# Editing a minibinder against gamma-glutamylaminecyclotransferase

The target is gamma-glutamylaminecyclotransferase: MARVFIYGTLKRGQPNHKVLLDGANGRAAFQGRGRTVEPYPLVIAGEHNIPWLLNLPGQGRCVAGEIYVVDEQMLSFLDEFEGCPDMYQRTPVRVTVLEWEGRQGTPEEMPATDGTLQCFVYSTASYAPEWVRLPHHDNYDSRGEHGLPYNPRENR

The starting binder is: QPMRLDAQRIRRFTIRRAQEFRDFRRDHAGDRAETQRRADRFMRVLRLRFADLVALGEELLAQ

Computed backbone of the complex, before any changes:
Amino acid sequence: MARVFIYGTLKRGQPNHKVLLDGANGRAAFQGRGRTVEPYPLVIAGEHNIPWLLNLPGQGRCVAGEIYVVDEQMLSFLDEFEGCPDMYQRTPVRVTVLEWEGRQGTPEEMPATDGTLQCFVYSTASYAPEWVRLPHHDNYDSRGEHGLPYNPRENR
Amino acid sequence: QPMRLDAQRIRRFTIRRAQEFRDFRRDHAGDRAETQRRADRFMRVLRLRFADLVALGEELLAQ
Repeated sequence: MARVFIYGTLKRGQPNHKVLLDGANGRAAFQGRGRTVEPYPLVIAGEHNIPWLLNLPGQGRCVAGEIYVVDEQMLSFLDEFEGCPDMYQRTPVRVTVLEWEGRQGTPEEMPATDGTLQCFVYSTASYAPEWVRLPHHDNYDSRGEHGLPYNPRENR
Repeated sequence: QPMRLDAQRIRRFTIRRAQEFRDFRRDHAGDRAETQRRADRFMRVLRLRFADLVALGEELLAQ
């Protein structure tokens, strides 16, 4: 099992969340909500208006997201879904826990004594320099005020 | 406006994954079930994430 921090289209209420619910992809269990300990640039970029966490810690804002525990099948699927390593890379991130629910009947590891957890996150070190100058978000909502709705080629 | 480099990167990913599939199929010719599972997984990701590359993906897997 692995912990994954989800900040983008895979979150509850976001366009691709169904991917985490589909047992054909593996298993994922919601654990809680958190925010990155370090700031990162979270930008909406590319022709599909995709949220990108830039692997540039120390800039941008502390990013809100969700904490999941996933099995190895789901982790392998998410690596492919996120286009690793060409688009995103799976990298470690430390997360301050804001809400912790765990799984019913199978307690998950608790946060460290400082209220943080280490998770994997899908970030990118490969981005156009212009992306750093795009607006930095602290939370992604595909229907948010940014005016850049997620565009997966809606006719599919 | 964000750059076309994303489109090139997405296509490069698709081409690389298709080549990995073809290498697996060649190297494991007797494992039809795993070969089919890998093909299905590859195409499912394209349909979910990169619908405009579905036709390319189908062509590349058929090679």

All structures and binding effects described here are inferred by computation rather than measured.

## 1. What does L46E do?

L46E, which puts an acid in place of a leucine in the binder's second helix, is predicted to diminish binding. Neither version can be placed reliably on the target, so contacts offer no explanation. The starting design remains the baseline.

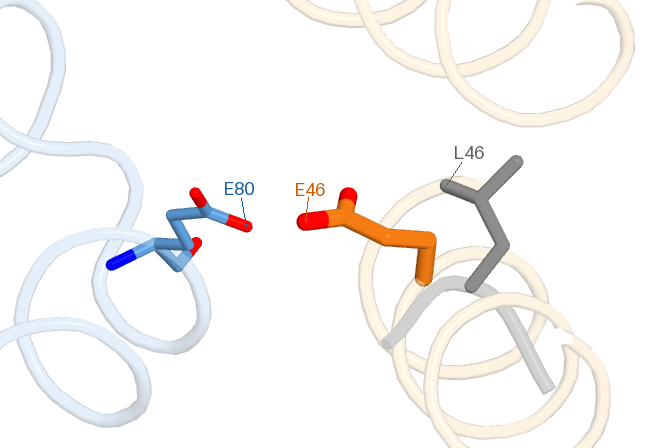
L46E near target E80, with the old side chain in gray, the new one in orange and the target in blue. In every panel, a dashed line is a polar contact in that particular model; the discussion ignores those that don't recur across predictions.

## 2. Does D52N make a difference?

D52N leaves predicted affinity about level and is not kept. It removes a negative charge from helix 3 while preserving the side chain's size, and the binder's position stays uncertain.

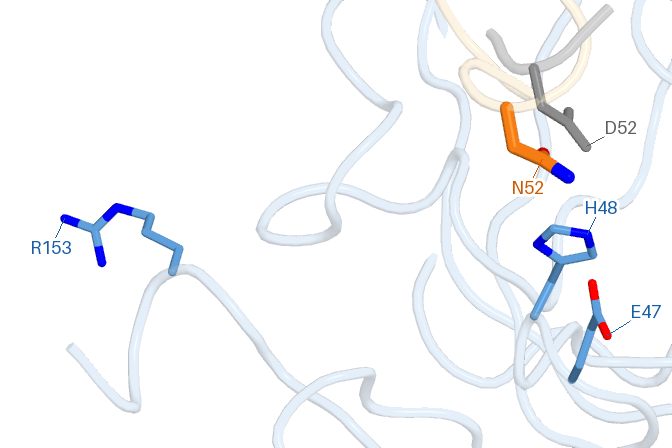
D52N with target E47, H48 and R153.

## 3. How does V45Y fare?

V45Y underperforms in silico and is dropped. A small branched side chain in helix 2 becomes a large aromatic one, but without a dependable model of either complex, the cause is unclear.

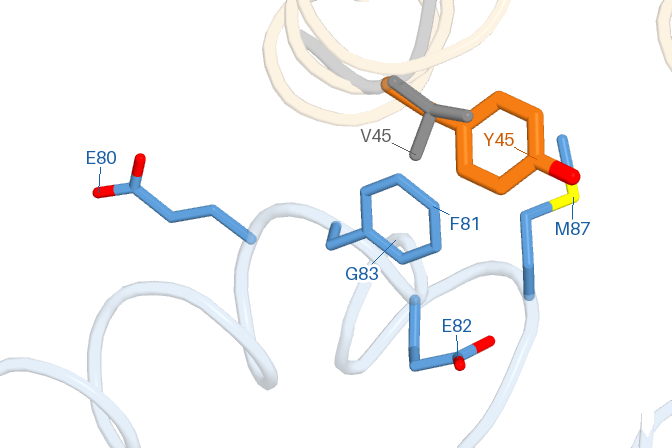
V45Y beside target E80 to G83 and M87, with the old binder laid onto the new pose.

## 4. What happens with R9M and R41Q?

Together, R9M and R41Q are predicted to boost binding greatly, and this candidate becomes the baseline. The binder now takes a well-defined position. In helix 1, M9 nestles against target W52, M87 and S126. In helix 2, Q41 rests on target F77 and hydrogen-bonds to target E80.

Flexible, nonpolar methionine plausibly suits the target's tryptophan and methionine better than arginine, whose charge is costly to bury. Glutamine offers a hydrogen bond from a shorter, neutral side chain. Either edit could account for much of the gain.

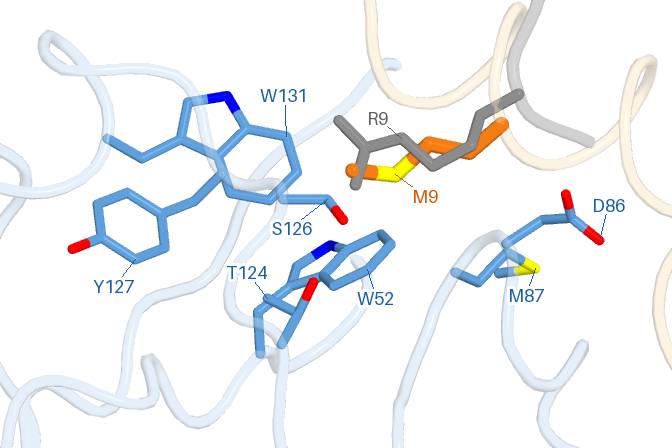
R9M among target residues including W52, M87 and S126.

## 5. What follows from M9F, F13E and R49W?

Predicted affinity falls sharply with M9F, F13E and R49W, so the baseline stands. The binder no longer has a reliable placement.

All three original residues sit at the interface. Besides M9 in its nonpolar patch, F13 in helix 1 lies over target E80, G83 and D86. R49 in helix 2 forms a salt bridge with target E82 and hydrogen-bonds to the backbone of target F81. Glutamate at 13 would face other acids, tryptophan at 49 cannot form the salt bridge, and a rigid ring at 9 may fit poorly. Any of these could contribute.

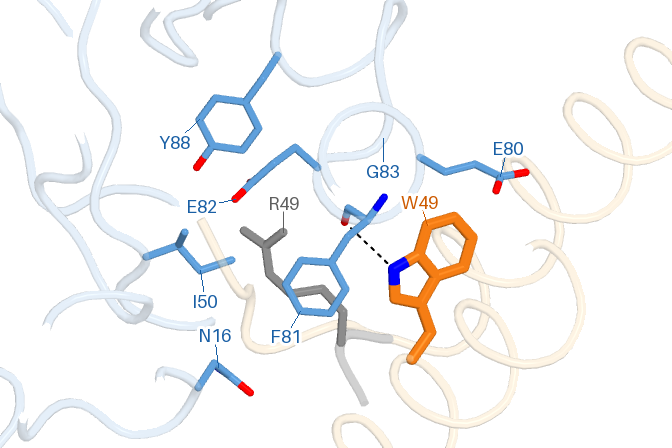
R49W with target residues including F81, E82 and Y88.

## 6. How do R17K and L48E compare with the baseline?

R17K with L48E comes out far behind in the prediction, and both are discarded. In helix 1, lysine preserves the salt bridge from position 17 to target E80. In helix 2, L48 brushes target V19 and F81, and its replacement also grazes target N16 and K18.

Elsewhere, binder R16 loses contact with target P85, and binder Q41 with target F77. An acid beside nonpolar residues may be costly, though the lysine cannot be ruled out.

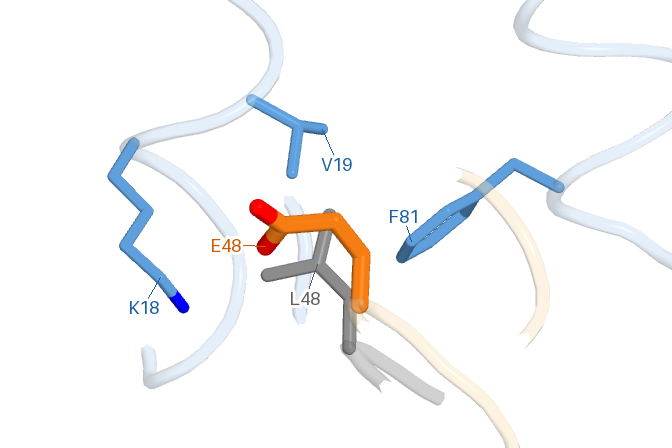
L48E near target K18, V19 and F81.

## 7. What is the effect of F13Y?

F13Y is computed to be strongly unfavorable, so phenylalanine stays. Tyrosine still lies against target G83 and D86, but trades close packing with target E80 for a hydrogen bond to its backbone. Binder R16 shifts from target P85 toward D86, and binder V45 loses target F77.

Accommodating the added hydroxyl seems to disturb the neighboring fit. A new hydrogen bond does not guarantee a better interface.

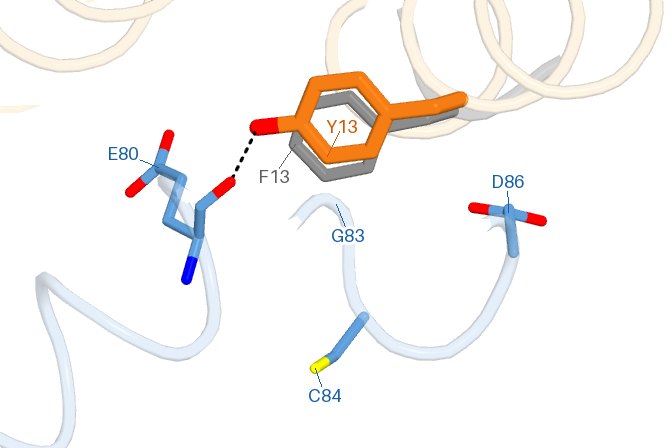
F13Y with target E80, G83, C84 and D86.

## 8. What do M9Y and V45Y do together?

M9Y and V45Y underperform badly in silico and are set aside. In the baseline, M9 meets target W52, M87 and S126, while V45 sits against target F77, E80 and F81. With both tyrosines present, the binder's placement becomes uncertain.

The rings may be too bulky for these sites. V45Y is also unfavorable alone in the starting design, but the share due to M9Y is unknown.

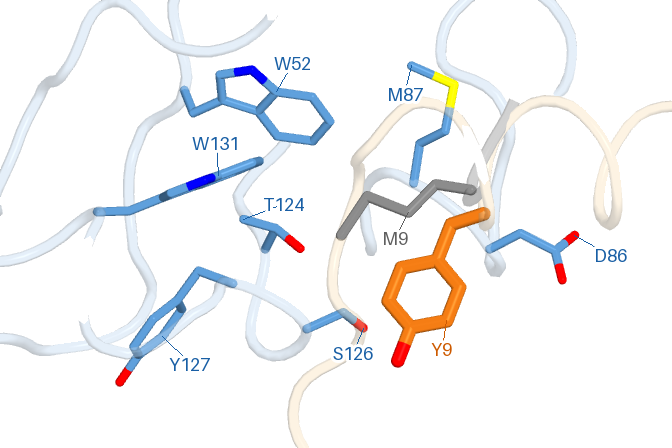
M9Y near target W52, M87 and S126, with the variant laid onto the earlier design's pose.

## 9. Where do R4H, M9E and R16H lead?

R4H, M9E and R16H are predicted to diminish binding greatly, and none is kept. In the opening loop, H4 only skims target G46 and A128, where R4 rested against G46. E9 holds no lasting contact, consistent with a charge being unwelcome beside target W52 and M87.

In helix 1, R16 had a salt bridge to target D86, a hydrogen bond to the backbone of target C84 and contact with target P85. The shorter, mostly neutral histidine scarcely reaches D86. The whole binder shifts, and its L5 moves from target Y127 and A128 onto the patch M9 occupied.

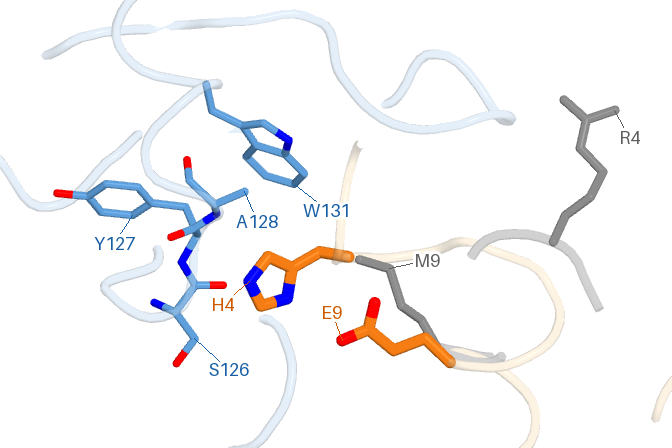
M9E and R4H with target S126, Y127, A128 and W131, the old binder laid onto the new pose.

## 10. What comes of R4S, A7D and A55P?

Predicted affinity rises with R4S, A7D and A55P, and all three enter the baseline. S4 gives up the contact with target G46. However, D7 in helix 1 forms a salt bridge with target R153, and P55 in helix 3 meets target N155, where neither alanine had a lasting contact.

Binder D6 also pairs with target R153, losing its hydrogen bond to the backbone of target E47. Binder Q41 and V45 slip from target F77 and F81, respectively. Gathering acids around the target's arginine may outweigh these losses, though no edit is tested alone.

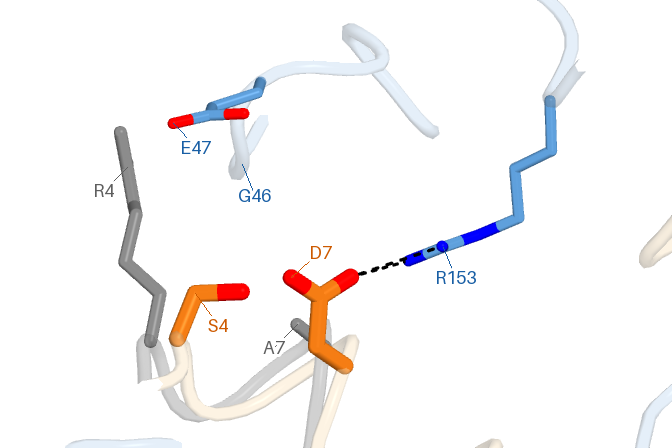
A7D and R4S with target G46, E47 and R153.

## 11. Do M9L and P55A change the picture?

M9L with P55A comes out about even in the prediction, leaving the baseline unchanged. Leucine touches the same target residues as methionine: W52, D86, M87 and S126. A55 loses target N155, while binder R12 gains target D86 and binder V45 regains target F81.

Position 9 appears to accept another nonpolar chain of similar size, and the proline contact may be dispensable, although opposing effects could cancel.

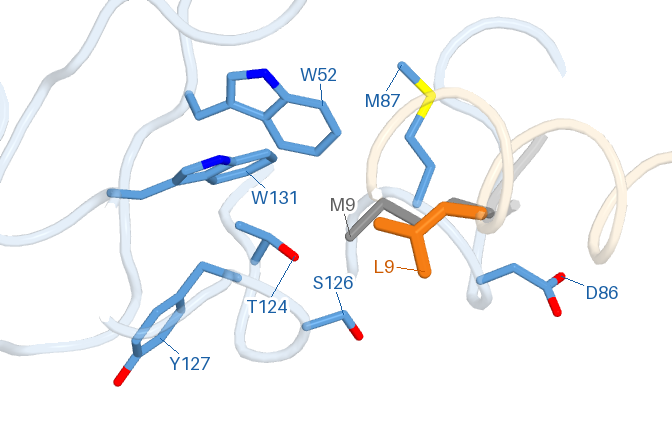
M9L among target residues including W52, D86, M87 and S126.

## 12. How do D7G, A39V and A51P perform?

The combination of D7G, A39V and A51P is computed to be unfavorable and is not adopted. G7 merely grazes target E47, and the salt bridges from binder positions 6 and 7 to target R153 disappear. Position 39 in helix 2 stays off the interface. In helix 3, P51 keeps alanine's contacts with target E154 and N155 and adds R153.

The lost charge pairing is a plausible cause, and glycine may also loosen helix 1.

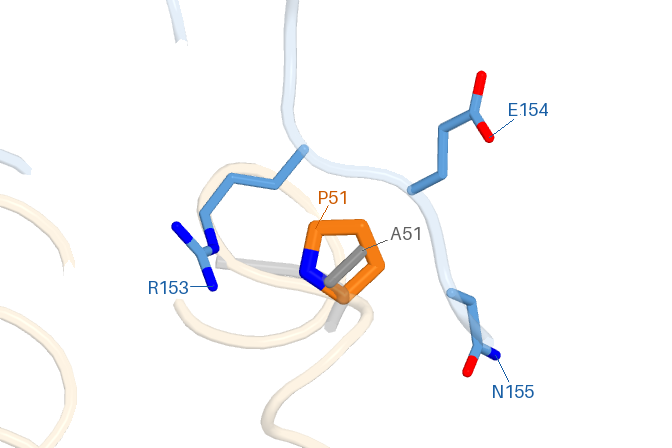
A51P with target R153, E154 and N155.

## 13. What does F21I bring?

F21I outperforms the baseline in silico and is carried forward. Neither side chain at this helix 1 position makes sustained contact with the target, although binder V45 recovers its contact with target F81. Isoleucine might adjust how the binder's helices sit together, but the contacts do not establish why it helps.

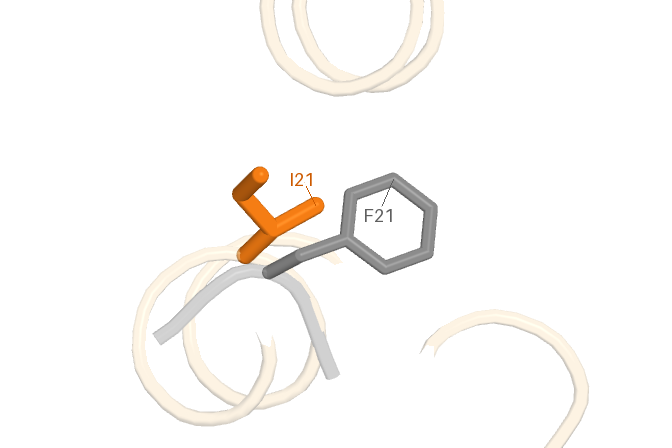
F21I, with no target residue close enough to be drawn.

## 14. What does A51P do alone?

A51P is computed to be roughly neutral, so alanine stays. Proline again adds target R153 to the contacts with E154 and N155, while binder P55 loses target N155. Although the baseline now includes F21I, this suggests that candidate 12 suffers mainly from D7G, A39V or both.

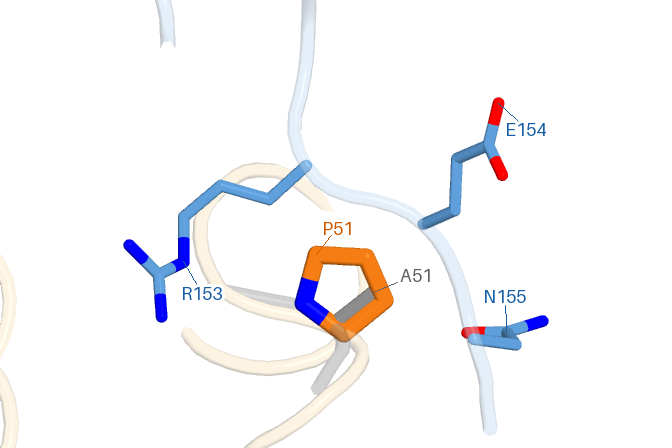
A51P beside target R153, E154 and N155.

## 15. What results from F13K and R44F?

Predicted affinity falls steeply with F13K and R44F, and the baseline holds. K13 still touches target G83 and D86 but loses E80, forming no salt bridge despite the nearby acids. In helix 2, F44 exchanges arginine's hydrogen bond to target N25 for contact with target F77.

Binder Q41 loses its hydrogen bond to target E80, and binder L48 moves from target F77 to F81. The new ring may displace its neighbors, or lysine may lack the flat surface that position 13 needs.

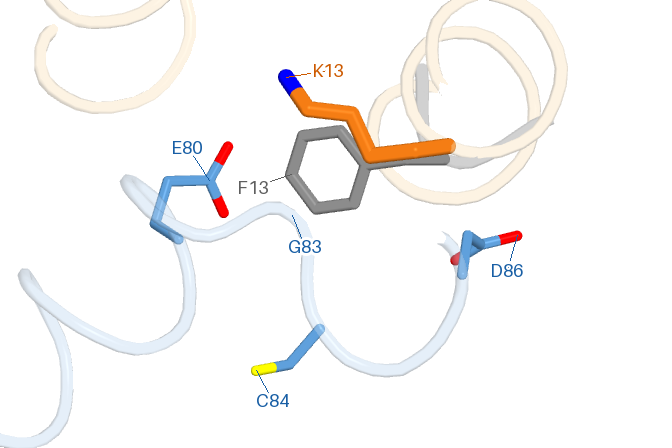
F13K with target E80, G83, C84 and D86.

## 16. How do M9L, R17I and L48Y fare?

M9L, R17I and L48Y come out behind in the prediction and are not kept. L9 retains most of methionine's contacts but misses target W52, and I17 loses the salt bridge to target E80. Y48 reaches beyond target F77 to K18, V19 and F81, and hydrogen-bonds to target D22.

Since M9L appears tolerated in candidate 11, the lost salt bridge is a reasonable suspect. The tyrosine could also carry a cost despite its wider reach.

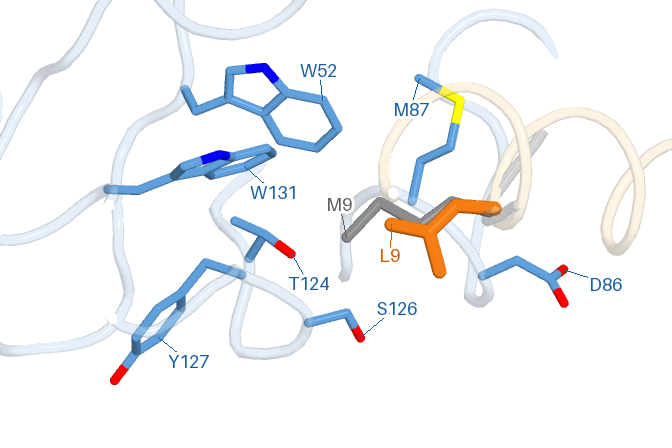
M9L near target residues including W52, D86, M87 and S126.

## What this target wants from a binder

The best design in the predictions is candidate 13, which carries R4S, A7D, R9M, F21I, R41Q and A55P. It has a confidently modelled interface and is computed to be far more favorable than the start.

Its sequence is: QPMSLDDQMIRRFTIRRAQEIRDFRRDHAGDRAETQRRADQFMRVLRLRFADLVPLGEELLAQ

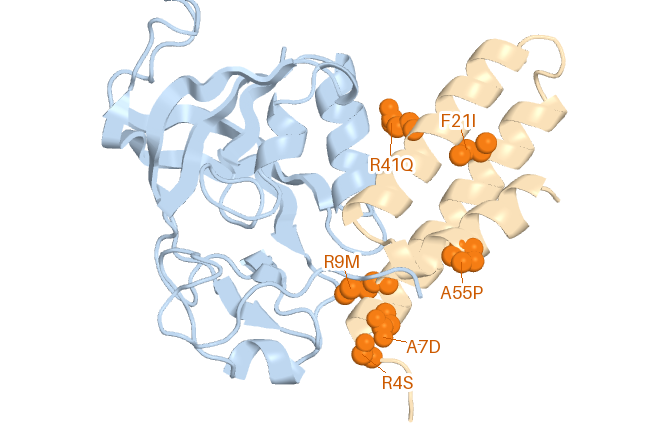
The final complex, with the target in pale blue, the binder in pale orange and side chains that differ from the start as orange spheres.

The predictions favor nonpolar side chains of moderate size at two patches. In helix 1, binder M9, or possibly leucine, covers target W52 and M87, with binder L5 nearby on target Y127, A128 and W131. In helix 2, binder V45 and L48 cover the surface around target F77 and F81.

Along the target's acidic stretch, the models favor phenylalanine at binder position 13, surrounded by arginines: R16 for target D86, R17 for target E80 and R49 for target E82. Binder Q41 adds hydrogen bonds to target S76 and E80, and binder R44 to target N25. Target R153 is matched by acids, here binder D7 and D52. Away from the interface, isoleucine is preferred to phenylalanine at binder position 21.

The predictions argue against tyrosine at binder position 13 and, in the starting design, against tyrosine at 45 or glutamate at 46. With less certainty, because the edits come in groups, they also disfavor charges or aromatic rings at 9, charges at 13, an acid at 48, and removing the side chains that form the salt bridges.